# A nanobody against a sesame BTB/POZ protein

A phenylalanine on one of the target's helices was the landmark of this site, approached by both CDR1 and CDR2 of the starting nanobody. The target was a BTB/POZ domain-containing protein from Sesamum, possibly just one domain of it.

Target sequence: MQSSTESDNNTCRIELRRTGIAAGVPVQRKSSQRKVEKHVYSLSIAADKYEIPFLQKFCEHHMLGSLNSSNALDVLEISDTCSNQSLKETALNFIVRNMEDIVFSARFDAFALKNPHLTVQITRASFMDIRNRRAGV

Starting nanobody: QVQLVESGGGLVQAGGSLRLSCAASGYTDSIIVMGWYRQAPGKERELVAGILLEFGEIYYADSVKGRFTISRDNAKNTVYLQMNSLKPEDTAVYYCAALDLDPPPKLYWGQGTQVTVSS

This is the structural model for those sequences.
Amino acid sequence: MQSSTESDNNTCRIELRRTGIAAGVPVQRKSSQRKVEKHVYSLSIAADKYEIPFLQKFCEHHMLGSLNSSNALDVLEISDTCSNQSLKETALNFIVRNMEDIVFSARFDAFALKNPHLTVQITRASFMDIRNRRAGV
Amino acid sequence: QVQLVESGGGLVQAGGSLRLSCAASGYTDSIIVMGWYRQAPGKERELVAGILLEFGEIYYADSVKGRFTISRDNAKNTVYLQMNSLKPEDTAVYYCAALDLDPPPKLYWGQGTQVTVSS
Repeated sequence: MQSSTESDNNTCRIELRRTGIAAGVPVQRKSSQRKVEKHVYSLSIAADKYEIPFLQKFCEHHMLGSLNSSNALDVLEISDTCSNQSLKETALNFIVRNMEDIVFSARFDAFALKNPHLTVQITRASFMDIRNRRAGV
Repeated sequence: QVQLVESGGGLVQAGGSLRLSCAASGYTDSIIVMGWYRQAPGKERELVAGILLEFGEIYYADSVKGRFTISRDNAKNTVYLQMNSLKPEDTAVYYCAALDLDPPPKLYWGQGTQVTVSS
């Protein structure tokens, strides 16, 4: 995997080169964007299942850009299902940084029952964060 | 609900060119991705080129980058694959694929078109 991925990274950061997504696009493009927003998790699973790399990247960037305390557990689940280690690490770090908001939510109880293995990973990530802070950072 | 019809395959000498077409019909409003896969004998089907329709992002496999160009006709859900500088290694059945976003998302396939590149 190489040069074309680097070109995508060279448009870099927040600046994605989507010539068809410029401001002022027709209403029908808004319809496509709304459908992606409603279905991003199932779309991520489909992109993984059918091995569509640019769609995998598109869904990943969408989930990273919209990551918040309300969806972080969902993003973690999707990262595990799709075997996306980078997304998983980002979701875990977000969860650990926002632990109180997330683990005291009713959503967390349901999440933990469904995903004991991810709950273990959250617990371990929490301890690693404590150790890193003690090491002087 | 979605039907894909490919055309444009055939026999060509190495260094030559072919242009594949794929027309999507049926209920196409929810198609978000169209692309081309290929499968050579004894090998797994691989994605060659794809386009995220409303967003305009394009993908090429490394093996075809610089030689193949995917494009679409905005008036229809039709995509083209312009194949230049063809090599014997490009010999395969080429399949059009379209991903429909309506839940559950589903990848539709054409019947395939043979491309044979002779040395």

All structures and outcomes here were computed, and none was measured. Numbering runs sequentially along each chain, without an antibody scheme.

That phenylalanine, Phe54, formed a hydrophobic patch with target Leu55 and Phe58. CDR3 lay along the helical stretch from target Lys35 to Tyr50. Each design was made from the best so far, the incumbent, and compared with it.

## CDR2 and the phenylalanine patch

Binding was evaluated for Phe55Pro, which was predicted neither to help nor to hurt. Binder Phe55 had rested against target Gln33, Val36 and Phe58, whereas proline found no lasting partner. The contacts did not explain why this cost so little, and the starting design remained the incumbent.

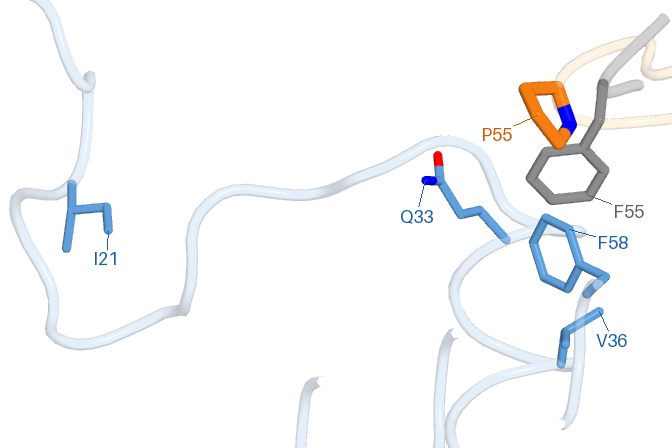
Phe55Pro near target Gln33, Val36 and Phe58, with the old side chain gray, the new one orange and target residues blue. Here and below, any dashes link polar atoms that lie close in one sampled model; the discussion ignores those that don't recur across predictions.

For Gly50Asp + Leu52Phe, the predicted verdict was a large loss. Binder Gly50 had grazed target Phe54, and Leu52 had packed against Phe54 and Phe58. The variant could not be placed reliably. A charge and a bigger ring may have been too much beside this patch, but their effects could not be separated.

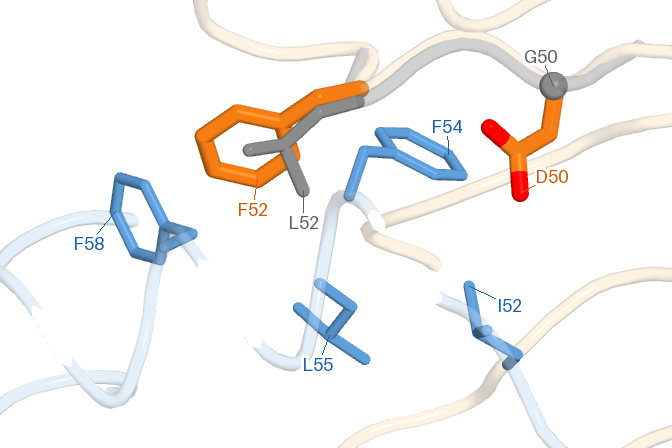
Gly50Asp + Leu52Phe laid onto the earlier pose, near target Ile52, Phe54, Leu55 and Phe58.

Predicted binding after Phe55Leu improved, making this the incumbent. Leucine kept target Phe58 and exchanged Gln33 and Val36 for Arg34. As the nanobody shifted, its Ile32 reached target Lys35, its Leu52 reached Val36, and its Glu54 moved from Ser32 to Arg34. The benefit may have come from this wider reseating.

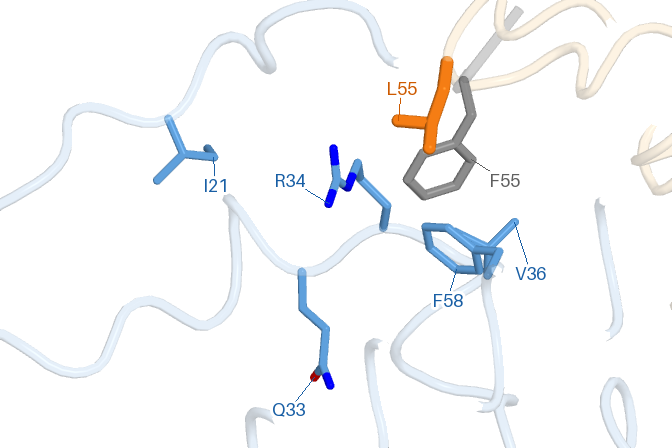
Phe55Leu near target Gln33, Arg34, Val36 and Phe58.

Against the new incumbent, Leu55Tyr + Leu101Ile was predicted to bind worse. Tyrosine traded target Arg34 for Gln33 and Val36 while keeping Phe58, and Ile101 retained leucine's contacts with target His39 and Leu43. The pose moved, taking binder Ile32 off target Lys35 and Val36, and binder Leu52 off Val36. Neither substitution could be blamed alone.

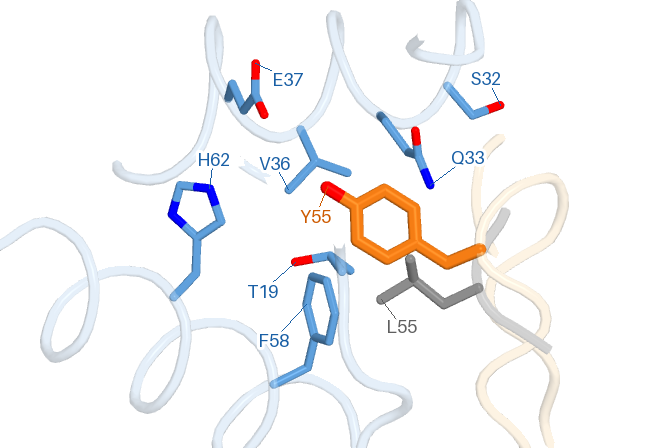
Leu55Tyr near target Gln33, Val36, Glu37 and Phe58.

Leu52Tyr, when evaluated, hurt predicted binding badly. Tyrosine kept target Val36 and Phe58 and added Phe54. Elsewhere, however, binder Asp29 lost its backbone hydrogen bond to target Lys35, Ile32 left that lysine, and Glu54 left target Arg34. A large aromatic residue here seemed to disturb the neighboring contacts.

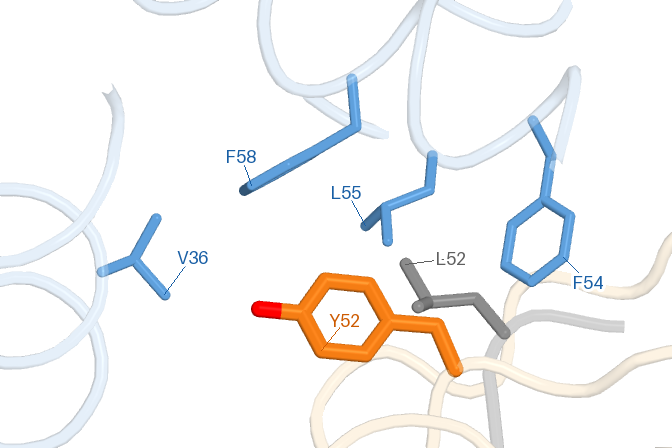
Leu52Tyr among target Val36, Phe54, Leu55 and Phe58.

The computed verdict on Glu54Met + Leu55Tyr was a loss. Binder Glu54 had lain against target Arg34 and Lys35 and hydrogen-bonded to the backbone of Lys35 and Val36. Methionine made no persistent contact, while Tyr55 met target Val36 and Phe58 in a shifted pose. Losing the carboxylate, a good acceptor for backbone amides, was a plausible cause, though never tested alone.

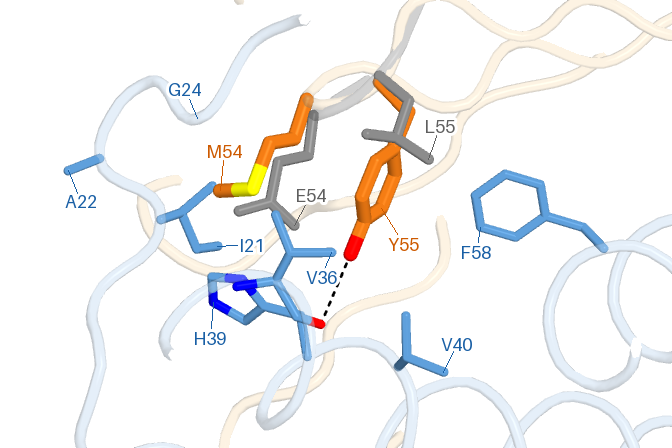
Glu54Met + Leu55Tyr near target Val36, His39 and Phe58, with the old binder laid onto the new pose.

## Around target Tyr50 and Phe54

Predicted binding after Lys106Ile was essentially unchanged, and the incumbent stayed. Both side chains only brushed target Tyr50, suggesting that this CDR3 position contributed little whether charged or hydrophobic.

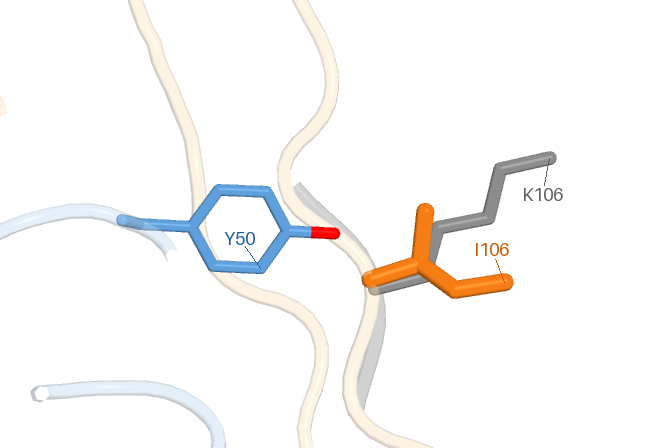
Lys106Ile beside target Tyr50, with the old binder overlaid on the new pose.

The Gly50Pro variant was judged a worse binder in the prediction. Proline made fuller contact with target Phe54 than glycine had, but the nanobody moved and its Pro105 left target Ser42 and Ala46. Filling this space, or restricting the backbone, may have pulled CDR3 out of position.

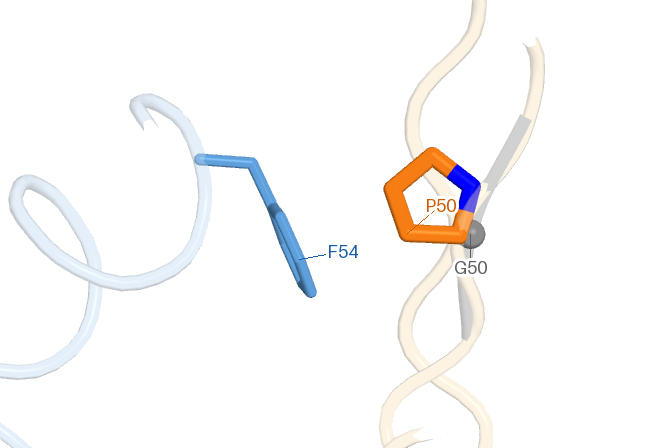
Gly50Pro beside target Phe54, with the old binder superimposed on the new pose.

Binding was modelled for Ile32Arg + Tyr59Arg, which hurt it severely. Binder Ile32 had nestled against target Lys35, Val36 and Leu43, but arginine met His39 instead. Arg59 still touched target Phe54, as tyrosine had, while the pose shifted and binder Asp29 lost its hydrogen bond. Both substitutions brought charge to largely hydrophobic contacts, and either could have been responsible.

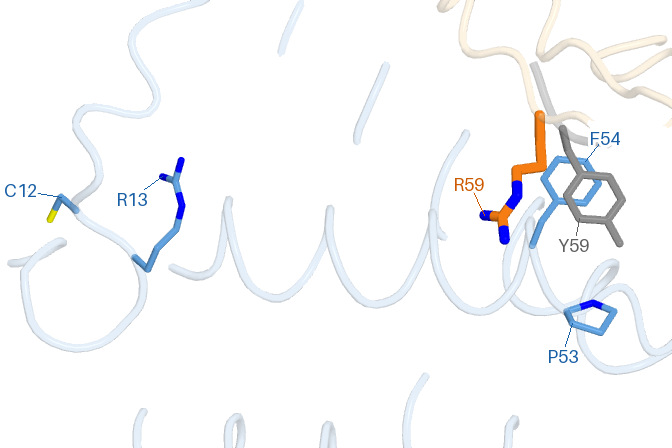
Tyr59Arg near target Pro53 and Phe54.

For Tyr59Phe + Leu107Phe, the predicted verdict was a large loss. Binder Phe59 kept target Phe54 and added Pro53. Binder Phe107 kept target Tyr50 and added Ile52, but lacked leucine's backbone hydrogen bond to Tyr50. In the altered pose, CDR1 lost contacts with target Lys35 and Val36, which the extra local packing apparently did not repay.

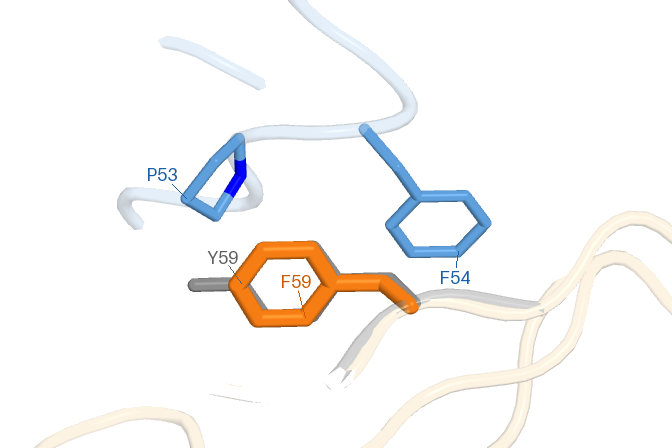
Tyr59Phe near target Pro53 and Phe54, with the old binder laid onto the new pose.

Predicted binding after Ile58His + Tyr59Val fell sharply. Binder Ile58 had no regular partner, while Tyr59 had leaned on target Phe54. Removing that ring was the likelier culprit, but the variant gave no dependable pose to inspect.

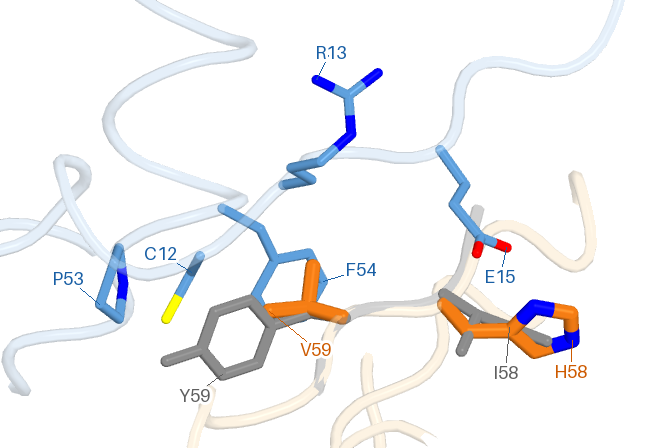
Ile58His + Tyr59Val laid onto the earlier pose, near target Arg13, Pro53 and Phe54.

Ile58Thr was predicted to bind about as well as the incumbent and was not kept. Neither residue engaged the target steadily. The pose shifted and binder Pro105 left target Ser42 and Ala46, so that same loss probably did not fully explain Gly50Pro.

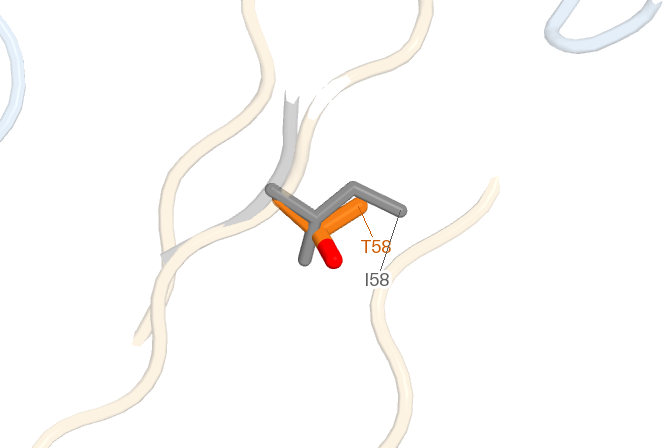
Ile58Thr, with the old binder overlaid on the new pose and no target residue close enough to draw.

Evaluation of Leu99Ile showed that it hurt predicted binding. Leucine had packed against target Tyr50, whereas isoleucine only skimmed target Ala46, Ile52 and Leu55. The nanobody shifted, separating its Ile32 from target Lys35 and its Val33 from Phe54. Since the two residues are isomers, shape probably mattered: isoleucine branches closer to the backbone.

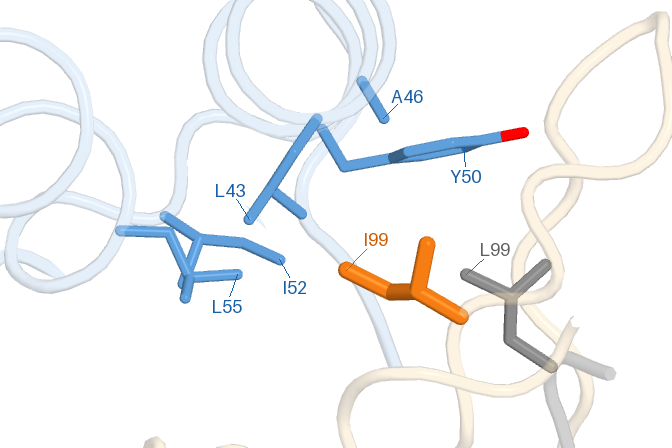
Leu99Ile among target Ala46, Tyr50, Ile52 and Leu55.

## The Arg34 to Leu43 stretch and its surroundings

The computed verdict on Leu55Val + Leu107Trp was a loss. Valine preserved leucine's contacts with target Arg34 and Phe58. Tryptophan lay against target Tyr50 and Ile52 in a shifted pose, without the backbone hydrogen bond to Tyr50. This echoed Phe107, although neither aromatic residue was tried alone.

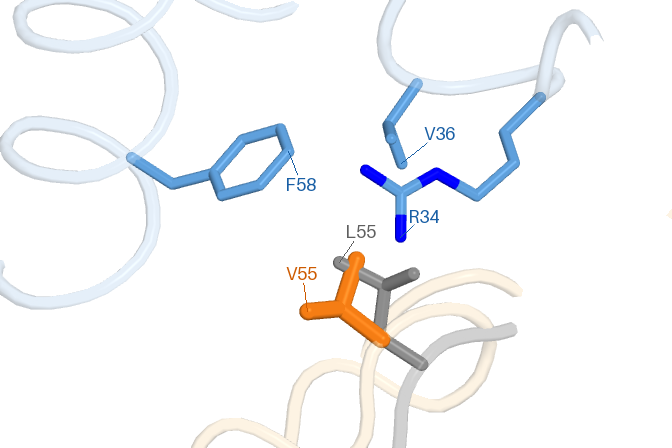
Leu55Val near target Arg34, Val36 and Phe58.

Predicted binding after Leu55Tyr + Gly56Asp improved, and this design became the incumbent. Tyrosine kept target Arg34 and Phe58 and added a hydrogen bond to Glu37, which leucine's side chain could not make. The pose adjusted, bringing binder Pro105 onto target Leu43 while Ile32 left target Lys35 and Leu52 left Val36. Asp56, like glycine, had no stable target contact. Because Tyr55 had appeared in losing designs, Asp56 may have helped orient the loop, or the earlier companion substitutions may have masked a useful tyrosine.

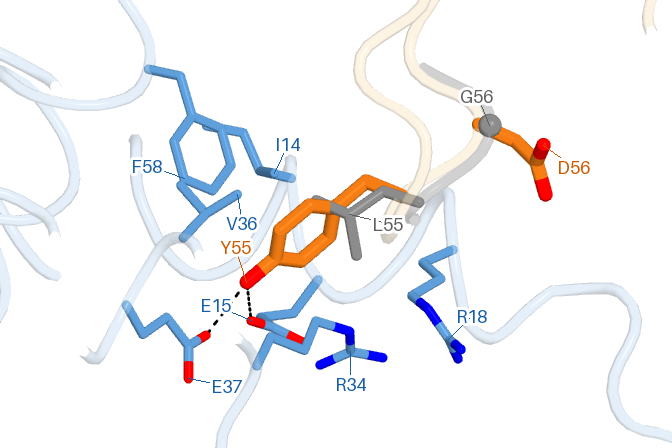
Leu55Tyr + Gly56Asp near target Arg18, Arg34, Glu37 and Phe58.

Against this incumbent, Ile32Tyr was predicted to bind far worse. Isoleucine had sat against target Val36 and Leu43; tyrosine instead packed against His39 and hydrogen-bonded to it. The pose moved, and binder Asp29, Val33 and Glu54 lost contacts with target Lys35, Phe54 and Arg34, respectively. As with arginine, the longer side chain seemed unable to occupy isoleucine's place.

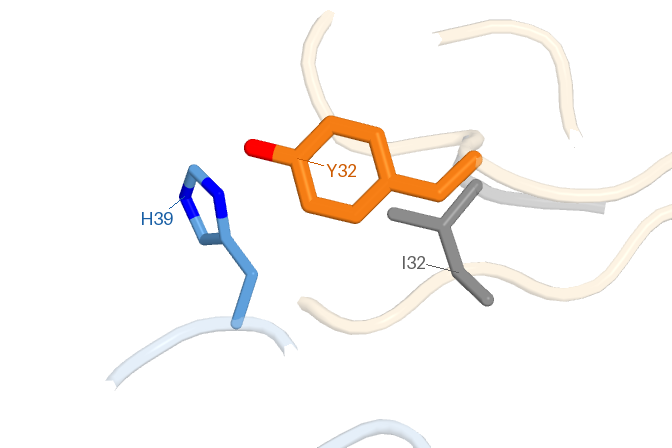
Ile32Tyr beside target His39, with the old binder laid onto the new pose.

## The whole interface

The best design carried Phe55Tyr + Gly56Asp relative to the start. It was predicted to bind far better than the starting nanobody, with a confidently modelled interface.

Final sequence: QVQLVESGGGLVQAGGSLRLSCAASGYTDSIIVMGWYRQAPGKERELVAGILLEYDEIYYADSVKGRFTISRDNAKNTVYLQMNSLKPEDTAVYYCAALDLDPPPKLYWGQGTQVTVSS

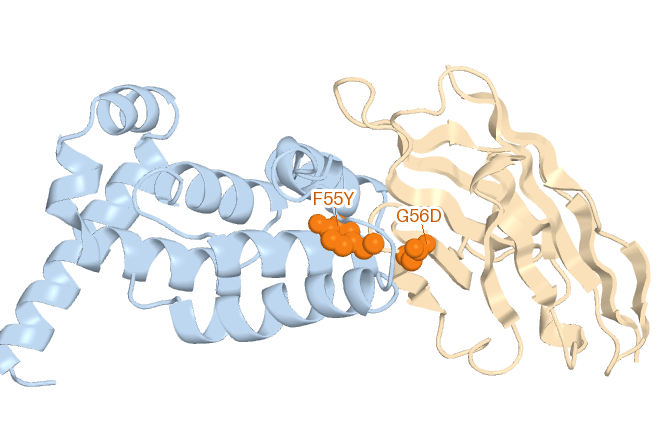
The final complex, with the target pale blue, the binder pale orange and the side chains of Phe55Tyr + Gly56Asp as orange spheres.

The predictions favored closely fitted aliphatic side chains on the binder: Ile32 against target Val36 and Leu43, Leu52 against Phe54 and Phe58, and Leu99 and Leu107 against Tyr50. Binder Val33, Leu47 and Tyr59 surrounded target Phe54, with glycine preferred at binder position 50, while Leu101 and Pro105 covered the helix around target Leu43.

At the polar edge, they favored hydrogen bonds from binder Asp29 to target Lys35, from Glu54 to the target backbone, and from Tyr55, accompanied by Asp56, to target Glu37. Binder positions 58 and 106 tolerated the single substitutions tried. The predictions argued against bulkier residues at 32 and 52, proline at 50 and isoleucine at 99. On the weaker evidence of paired substitutions, they also argued against aromatics at 107 and replacing Glu54 or Tyr59.